Side-chain swaps in a minibinder against a PH domain-containing protein

The target was a PH domain-containing protein from Pseudonocardiaceae.

Target sequence: MRPDLEQRLAVIPRRLRARHGDDARRLDLMLAPDERVRAVTAGPLLGQGNALVVVTDRRILGAGPGWTTSVPYGQLSGVVADRRLVLLSTVTIHAAGRVWALRSPRQAADEFVAAVRQAAGLASPV

Starting binder: DPKVEVGIAKIIDDVYVGVAFRGIEFVVVVPLSKYDEVKRLVEEALKNPSNESIEKLRRELEALQ

Modelled complex:
């Protein structure tokens, strides 16, 4: 597993990291050699079960039971984090006319959203 | 007044526990089968909240992971 993905996985709760070992390996295989991981979070994805979500310098990647997905920043119309409980947040991703909602530890959610906004801005120079 | 904020959520097969007290903040995720033990540990820590009891709570919850 590439070092940048491994390093980012270490910041999520231990049980979530252990659960998503196969998901992380599947996403690692999808990453281009020069693609860099910026943030990771994990948790329940509404209607899809437990998911691992990865932000790269090019796209958002996701994996869960029996599925993977790739959302290039050109398809992204919004990303926000809303506090729901003590230190838990809902990350909402609007892409390609769909809405994805992920429950996440607050710190990982904040870092995820910041990383998406920065990477999406870098992919759309002004 | 010292105030402990605790959130406990059962989600799919897990219990998510968020705790904030003075500069101590953490989230621990444990198996759903441990829900009653989580409630017991939280209730005990909240009887006399202190930095020591909240750090003990964190270690106890982490042991349930």
């Amino acid at each position: 597993m590439r070092p940048d993905l491994e390093q980012r996985l270490a910041v999520i709760p231990r049980r979530l990291r252990a659960r998503h070992g196969d998901d992380a390996r599947r996403l690692d295989l999808m990453l281009a050699p020069d693609e860099r991981v910026r943030a990771v979070t994990a948790g329940p994805l509404l209607g899809q079960g437990n998911a691992l979500v990865v932000v790269t310098d090019r796209r958002i990647l996701g994996a869960g039971p029996g599925w993977t997905t790739s959302v290039p920043y050109g398809q992204l119309s919004g990303v926000v984090a809303d506090r729901r409980l003590v230190l838990l947040s809902t990350v909402t991703i609007h892409a390609a006319g769909r809405v994805w909602a992920l429950r996440s530890p607050r710190q990982a959610a904040d870092e995820f959203v910041a990383a998406v906004r920065q990477a999406a801005g870098l992919a759309s120079p002004v | 007044d010292p105030k402990v904020e605790v959130g406990i959520a059962k989600i799919i097969d897990d219990v998510y526990v968020g705790v904030a007290f003075r500069g101590i903040e953490f989230v621990v995720v444990v198996p759903l089968s441990k829900y009653d033990e989580v409630k017991r540990l939280v209730e005990e820590a909240l009887k006399n909240p202190s930095n020591e009891s909240i750090e003990k709570l964190r270690r106890e919850l982490e042991a349930l992971q």

Every structure and verdict here came from computation, and no affinity was measured.

1. We begin with the binder's Ile12 to Gly, Phe21 to Tyr and Gln65 to Glu. Ile12 lay against target Pro44 and Gly49, Phe21 had no lasting contact, and Gln65 grazed target Arg14 and Arg15. The predicted effect was neutral, so the starting design remained the baseline. Gly12 lost its packing while Glu65 formed a salt bridge with target Arg14, and the two may have cancelled.

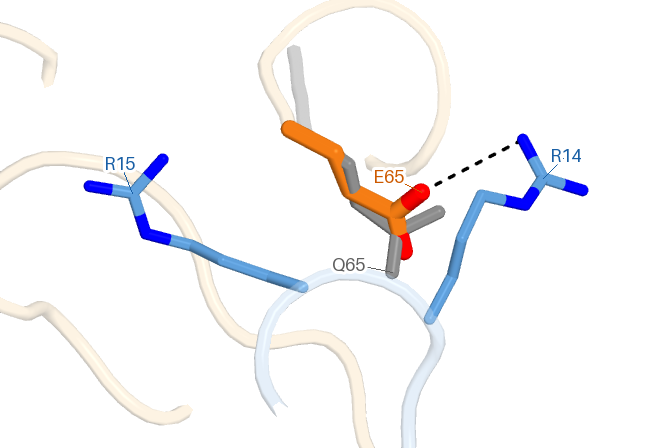
Gln65 to Glu beside Arg14 and Arg15, with the old side chain gray, the new one orange and target residues blue. Only one of the repeated predictions is pictured each time, with dashes for its possible hydrogen bonds; the text goes by what most predictions agree on, which may be fewer bonds.

2. Next came Glu5 to Ile and Ala20 to Glu, on neighbouring binder strands. Glu5 rested on target Val86, which Ala20 just brushed. The pair was predicted to weaken binding and was dropped. The mutant could not be placed reliably, but a carboxylate at position 20 might sit poorly beside a nonpolar valine.

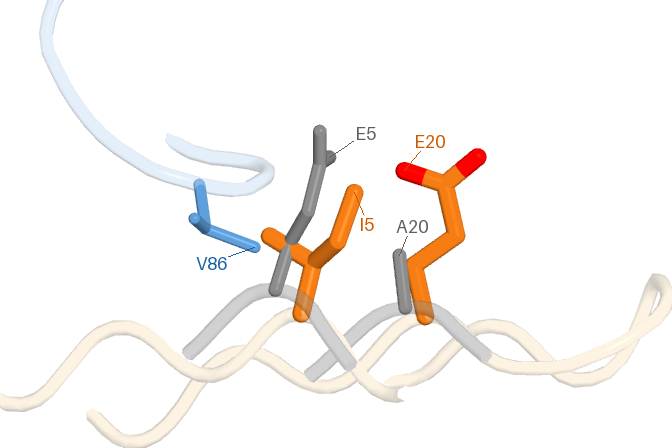
Glu5 to Ile and Ala20 to Glu near target Val86.

3. This mutant combined Glu5 to Phe, Asp14 to Glu and Tyr16 to Asp. Besides Glu5's contact with target Val86, Asp14 formed salt bridges with target Arg15 and Arg19, and Tyr16 covered target Leu16 and Leu88. It was predicted to bind far worse. Its position was uncertain, though replacing an aromatic ring with a charge against leucines was a plausible cost.

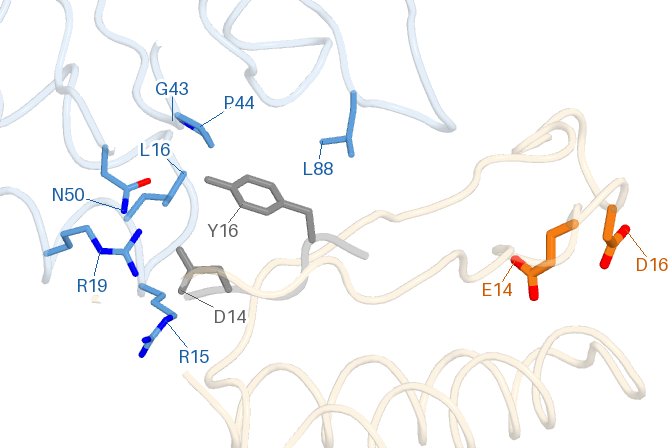
Tyr16 to Asp and Asp14 to Glu, overlaid on the baseline pose, near target Arg15, Leu16, Arg19 and Leu88.

4. Now take Gly7 to Arg with Asp14 to Asn. Gly7 skimmed target Val86, and Asp14 held the target's arginine pair. These swaps were expected to reduce affinity sharply, and no dependable complex emerged. Asparagine kept roughly aspartate's shape without its charge, so lost salt bridges were one suspect and the bulky Arg7 another.

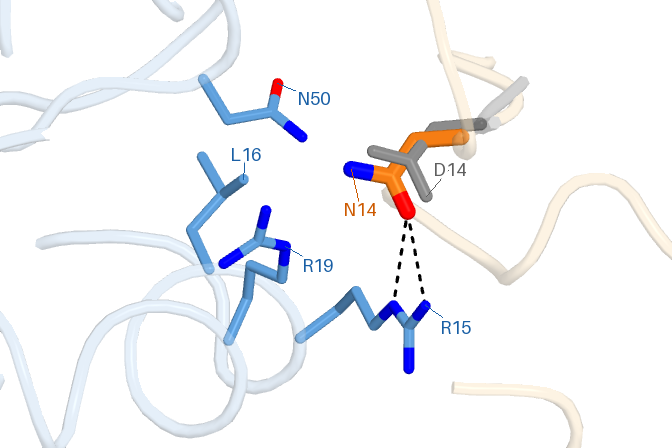
Asp14 to Asn near target Arg15 and Arg19.

5. Lys3 to Val was paired with Val27 to Phe. Lys3, in a loop, had no stable partner, while Val27, on the third strand, met target Leu87 and Pro105. The predicted effect was negative, and the baseline stood. With the binding geometry unresolved, contacts could not explain why.

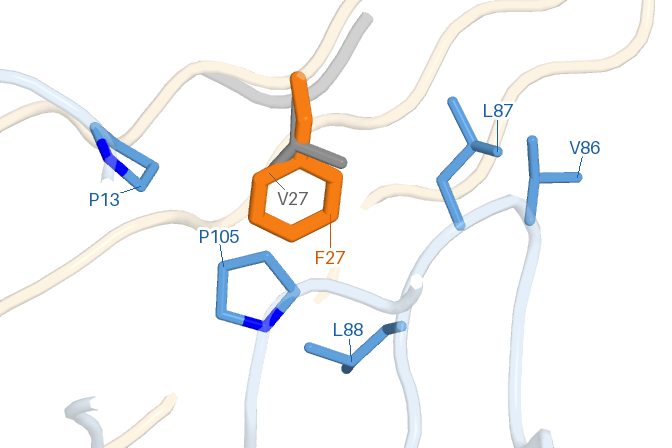
Val27 to Phe among target Pro13, Leu87, Leu88 and Pro105.

6. Here the swaps were Glu5 to Gln, Ala9 to Phe and Val29 to Phe. Glu5 leaned on target Val86, Ala9 grazed target Leu85, and Val29 nestled against target Pro13, Arg15 and Leu16. Together they were predicted to be damaging. No trustworthy pose resulted; a ring may have crowded the space Val29 filled.

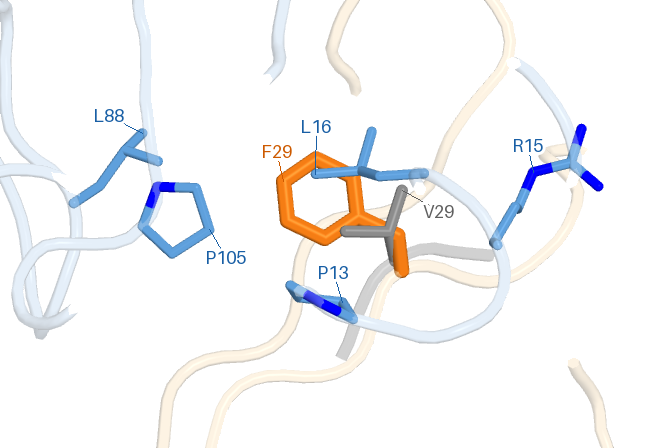
Val29 to Phe near target Pro13, Arg15 and Leu16.

7. Asp14 to Gln, Pro31 to Gln and Gln65 to Ile all involved neighbours of target Arg15: Asp14 paired with its charge, Pro31 rested against it, and Gln65 brushed it. This mutant was predicted to bind much worse and had no clear placement. Losing both charge pairing and proline packing there may have been responsible.

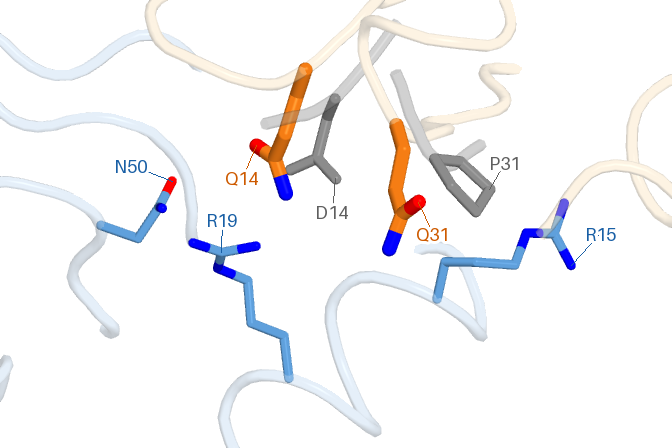
Asp14 to Gln and Pro31 to Gln near target Arg15 and Arg19.

8. We turn to Glu5 to Arg and Gly18 to Ala. Glu5 lay on target Val86, which Gly18 scarcely reached. The swaps were predicted to be tolerated, with no real gain, and were not kept. Arg5 still met Val86, and Ala18's methyl reached target Val86 and Leu87. Repulsion between Arg5 and target Arg106 may have offset that extra packing.

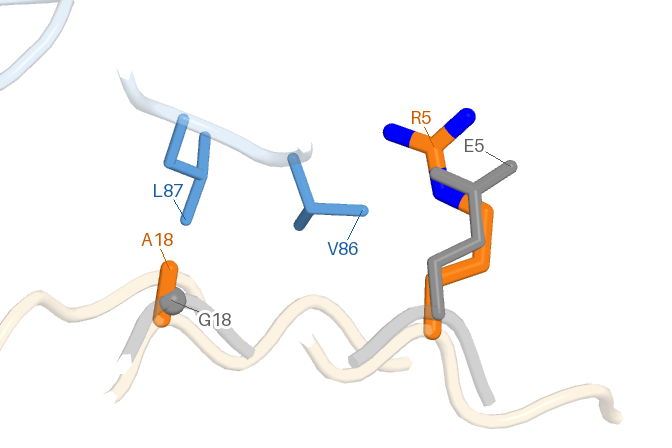
Gly18 to Ala and Glu5 to Arg beside target Val86 and Leu87.

9. Val29 to Asp came with Glu62 to Met. Val29 contacted target Pro13, Arg15 and Leu16, while Glu62, on the binder's second helix, grazed target Arg14. Affinity was expected to fall. The pose was uncertain, but burying a carboxylate against proline and leucine could cost more than a nearby arginine repays.

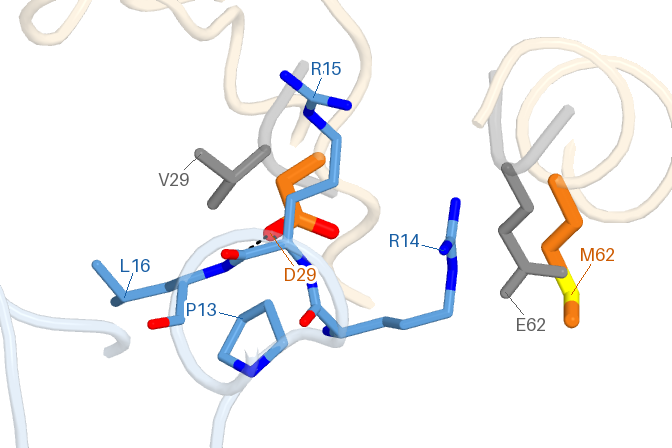
Val29 to Asp and Glu62 to Met near target Pro13, Arg14, Arg15 and Leu16.

10. Glu5 to Phe returned, now with Glu62 to Tyr. The glutamates had touched target Val86 and, faintly, target Arg14, respectively. The predicted effect was negative, with no convincing placement. Removing two acids may have lessened attraction to this arginine-rich surface.

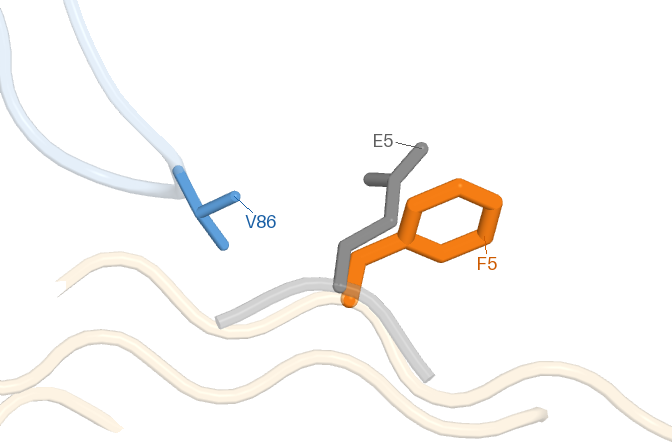
Glu5 to Phe beside target Val86.

11. Then came Ala20 to Leu with Val27 to Phe. Ala20 hardly reached target Val86, and Val27 sat on target Leu87 and Pro105. The pair was predicted to strengthen binding and became the baseline. Leu20 covered target Val86 and Leu87, and Phe27 added target Pro13 and Leu88, although Tyr16 lost Leu88 and Glu25 lost Leu87. Fuller hydrophobic coverage probably helped. Since Phe27 also appeared in mutant 5, its companion swap seemed to matter.

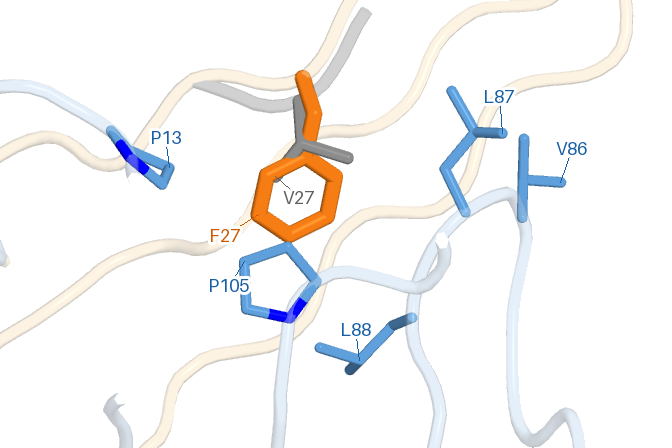
Val27 to Phe against target Pro13, Leu87, Leu88 and Pro105.

12. On that baseline, Ala9 to Pro and Ile11 to Met altered a binder loop. Ala9 brushed target Leu85 and Leu88, and Ile11 lay on target Pro44 and Arg103. Binding was predicted to weaken greatly, so the mutant was set aside. It had no reliable pose, leaving the cause unexplained.

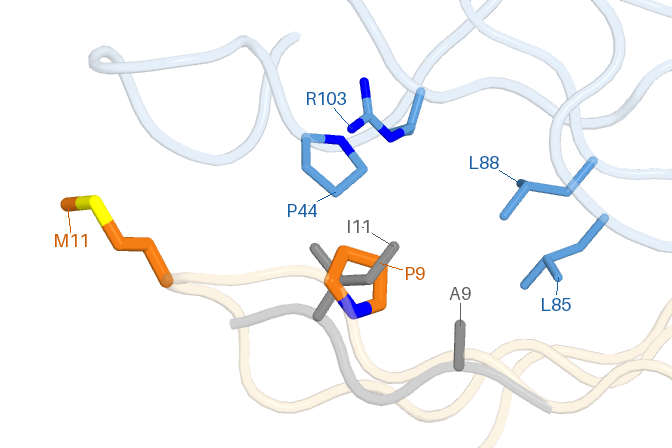
Ile11 to Met and Ala9 to Pro, overlaid on the baseline pose, near target Pro44, Leu85, Leu88 and Arg103.

13. Consider Glu5 to Met, Ile8 to Leu and Asp14 to Tyr. Glu5 met target Val86, Ile8 skimmed target Leu85, and Asp14 bridged target Arg15 and Arg19. The predicted effect was strongly negative, and the complex was poorly defined. Tyrosine could not supply the salt bridges, a likely contributor.

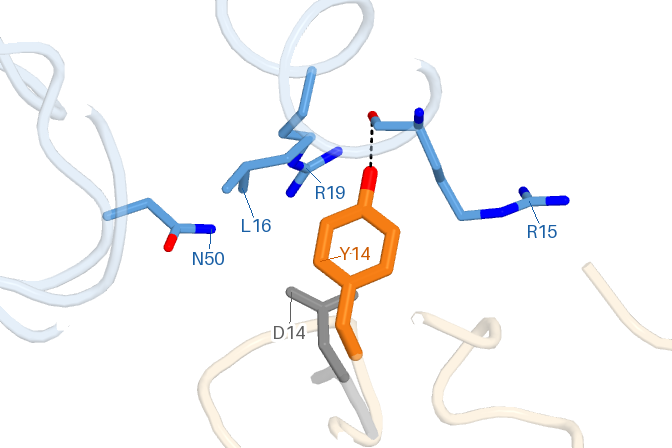
Asp14 to Tyr near target Arg15 and Arg19.

14. Ile11 to Met was next combined with Ile12 to Leu. Both isoleucines touched target Pro44, with Ile11 also on target Arg103 and Ile12 on target Gly49. This was expected to enhance affinity, and it became the baseline. Keeping those contacts, Met11 added target Leu88 and Leu12 added target Asn50, while Phe27 lost target Pro13. Flexible methionine and differently branched leucine may have followed the surface more closely.

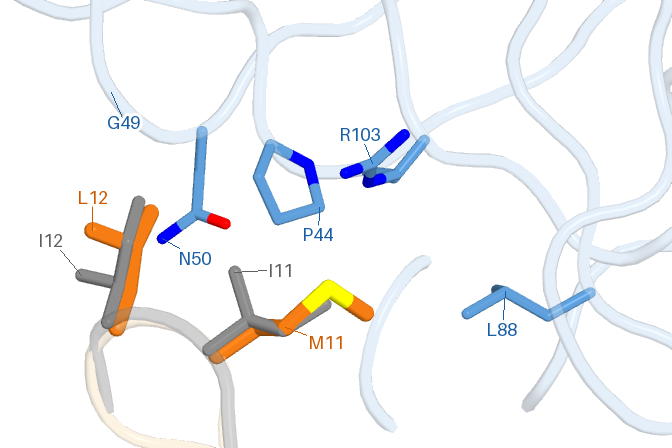
Ile11 to Met and Ile12 to Leu near target Pro44, Gly49, Asn50, Leu88 and Arg103.

15. Leu12 to Val and Phe27 to Val shrank two side chains. Leu12 spanned target Pro44, Gly49 and Asn50, and Phe27 covered target Leu87, Leu88 and Pro105. The mutant was predicted to bind worse and was discarded. Val12 lost Gly49, and both Val27 and Met11 lost Leu88, though Tyr16 regained it. Thinner packing overall was the likely cost.

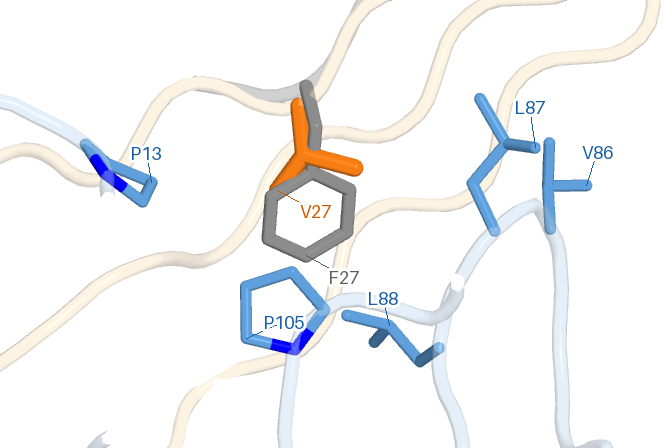
Phe27 to Val near target Leu87, Leu88 and Pro105.

16. Val19 to Ile, Leu20 to Asn and Phe26 to Tyr changed strand residues that by now only grazed target Val86, Leu87 or both. They were predicted to be damaging, and the baseline held. Each new residue just brushed Leu87. Tyr16 kept hold of more surface by reaching target Leu88, Glu25 regained Leu87, and Gln65 hydrogen-bonded to target Arg15's backbone, so contacts explained little. Polar Asn20 may have suited this greasy patch poorly.

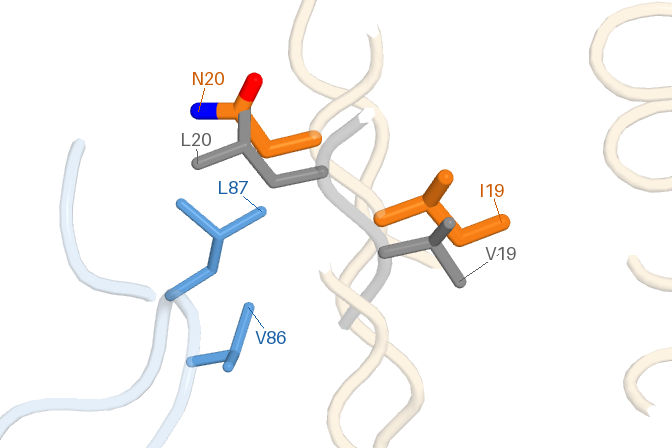
Leu20 to Asn and Val19 to Ile beside target Val86 and Leu87.

17. This mutant carried Ala9 to Pro, Phe27 to Val and Glu62 to Ile. Ala9 grazed target Leu85, Phe27 lay on target Leu87, Leu88 and Pro105, and Glu62 brushed target Arg14. The set was predicted to be advantageous and was kept. Pro9 settled onto Leu85, Val27 retained the ring's partners, and Ile62 stayed peripheral. Tyr16 recovered Leu88, and Glu25 recovered Leu87. Pro9 and Val27 had each featured in discarded mutants, so the fit probably depended on the combination.

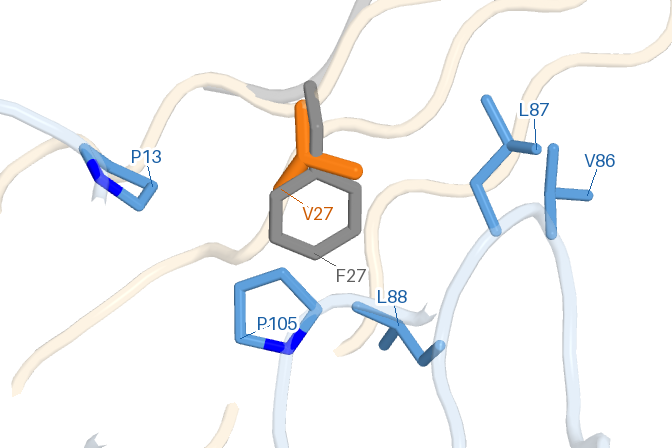
Phe27 to Val against target Leu87, Leu88 and Pro105.

Mutant 17 was the best overall, predicted to bind far better than the start, with a confidently modelled interface. It carried Pro9, Met11, Leu12, Leu20 and Ile62, with position 27 back at valine.

Final binder: DPKVEVGIPKMLDDVYVGVLFRGIEFVVVVPLSKYDEVKRLVEEALKNPSNESIEKLRRELIALQ

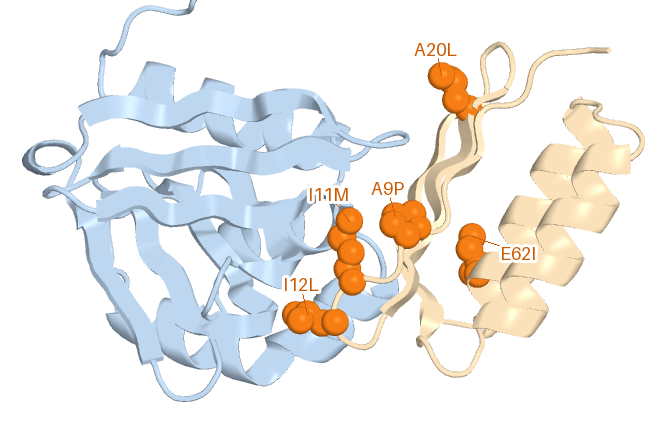
The final complex, with the target pale blue, the binder pale orange and side chains that differ from the start as orange spheres.

So what did this target want? The predictions favored aspartate at binder position 14, facing target Arg15 and Arg19. Every mutant replacing it, even with glutamate, fared far worse, although each carried other swaps. Nearby, they favored Tyr16 over target Leu16 and Leu88, compact Val29 against target Pro13, Arg15 and Leu16, and Pro31 on Arg15.

Elsewhere they favored nonpolar coverage: Met11 and Leu12 around target Pro44, Pro9 on target Leu85 in the right context, and valine or phenylalanine at position 27 over target Leu87, Leu88 and Pro105. Glu5 and Glu25 rested on target Val86 and Leu87, respectively.

The predictions argued against acids at positions 16 and 29, a ring at 29, polar residues at 20 and hydrophobic replacements at 5. No swap was tested alone, so these preferences remained inferences from combinations.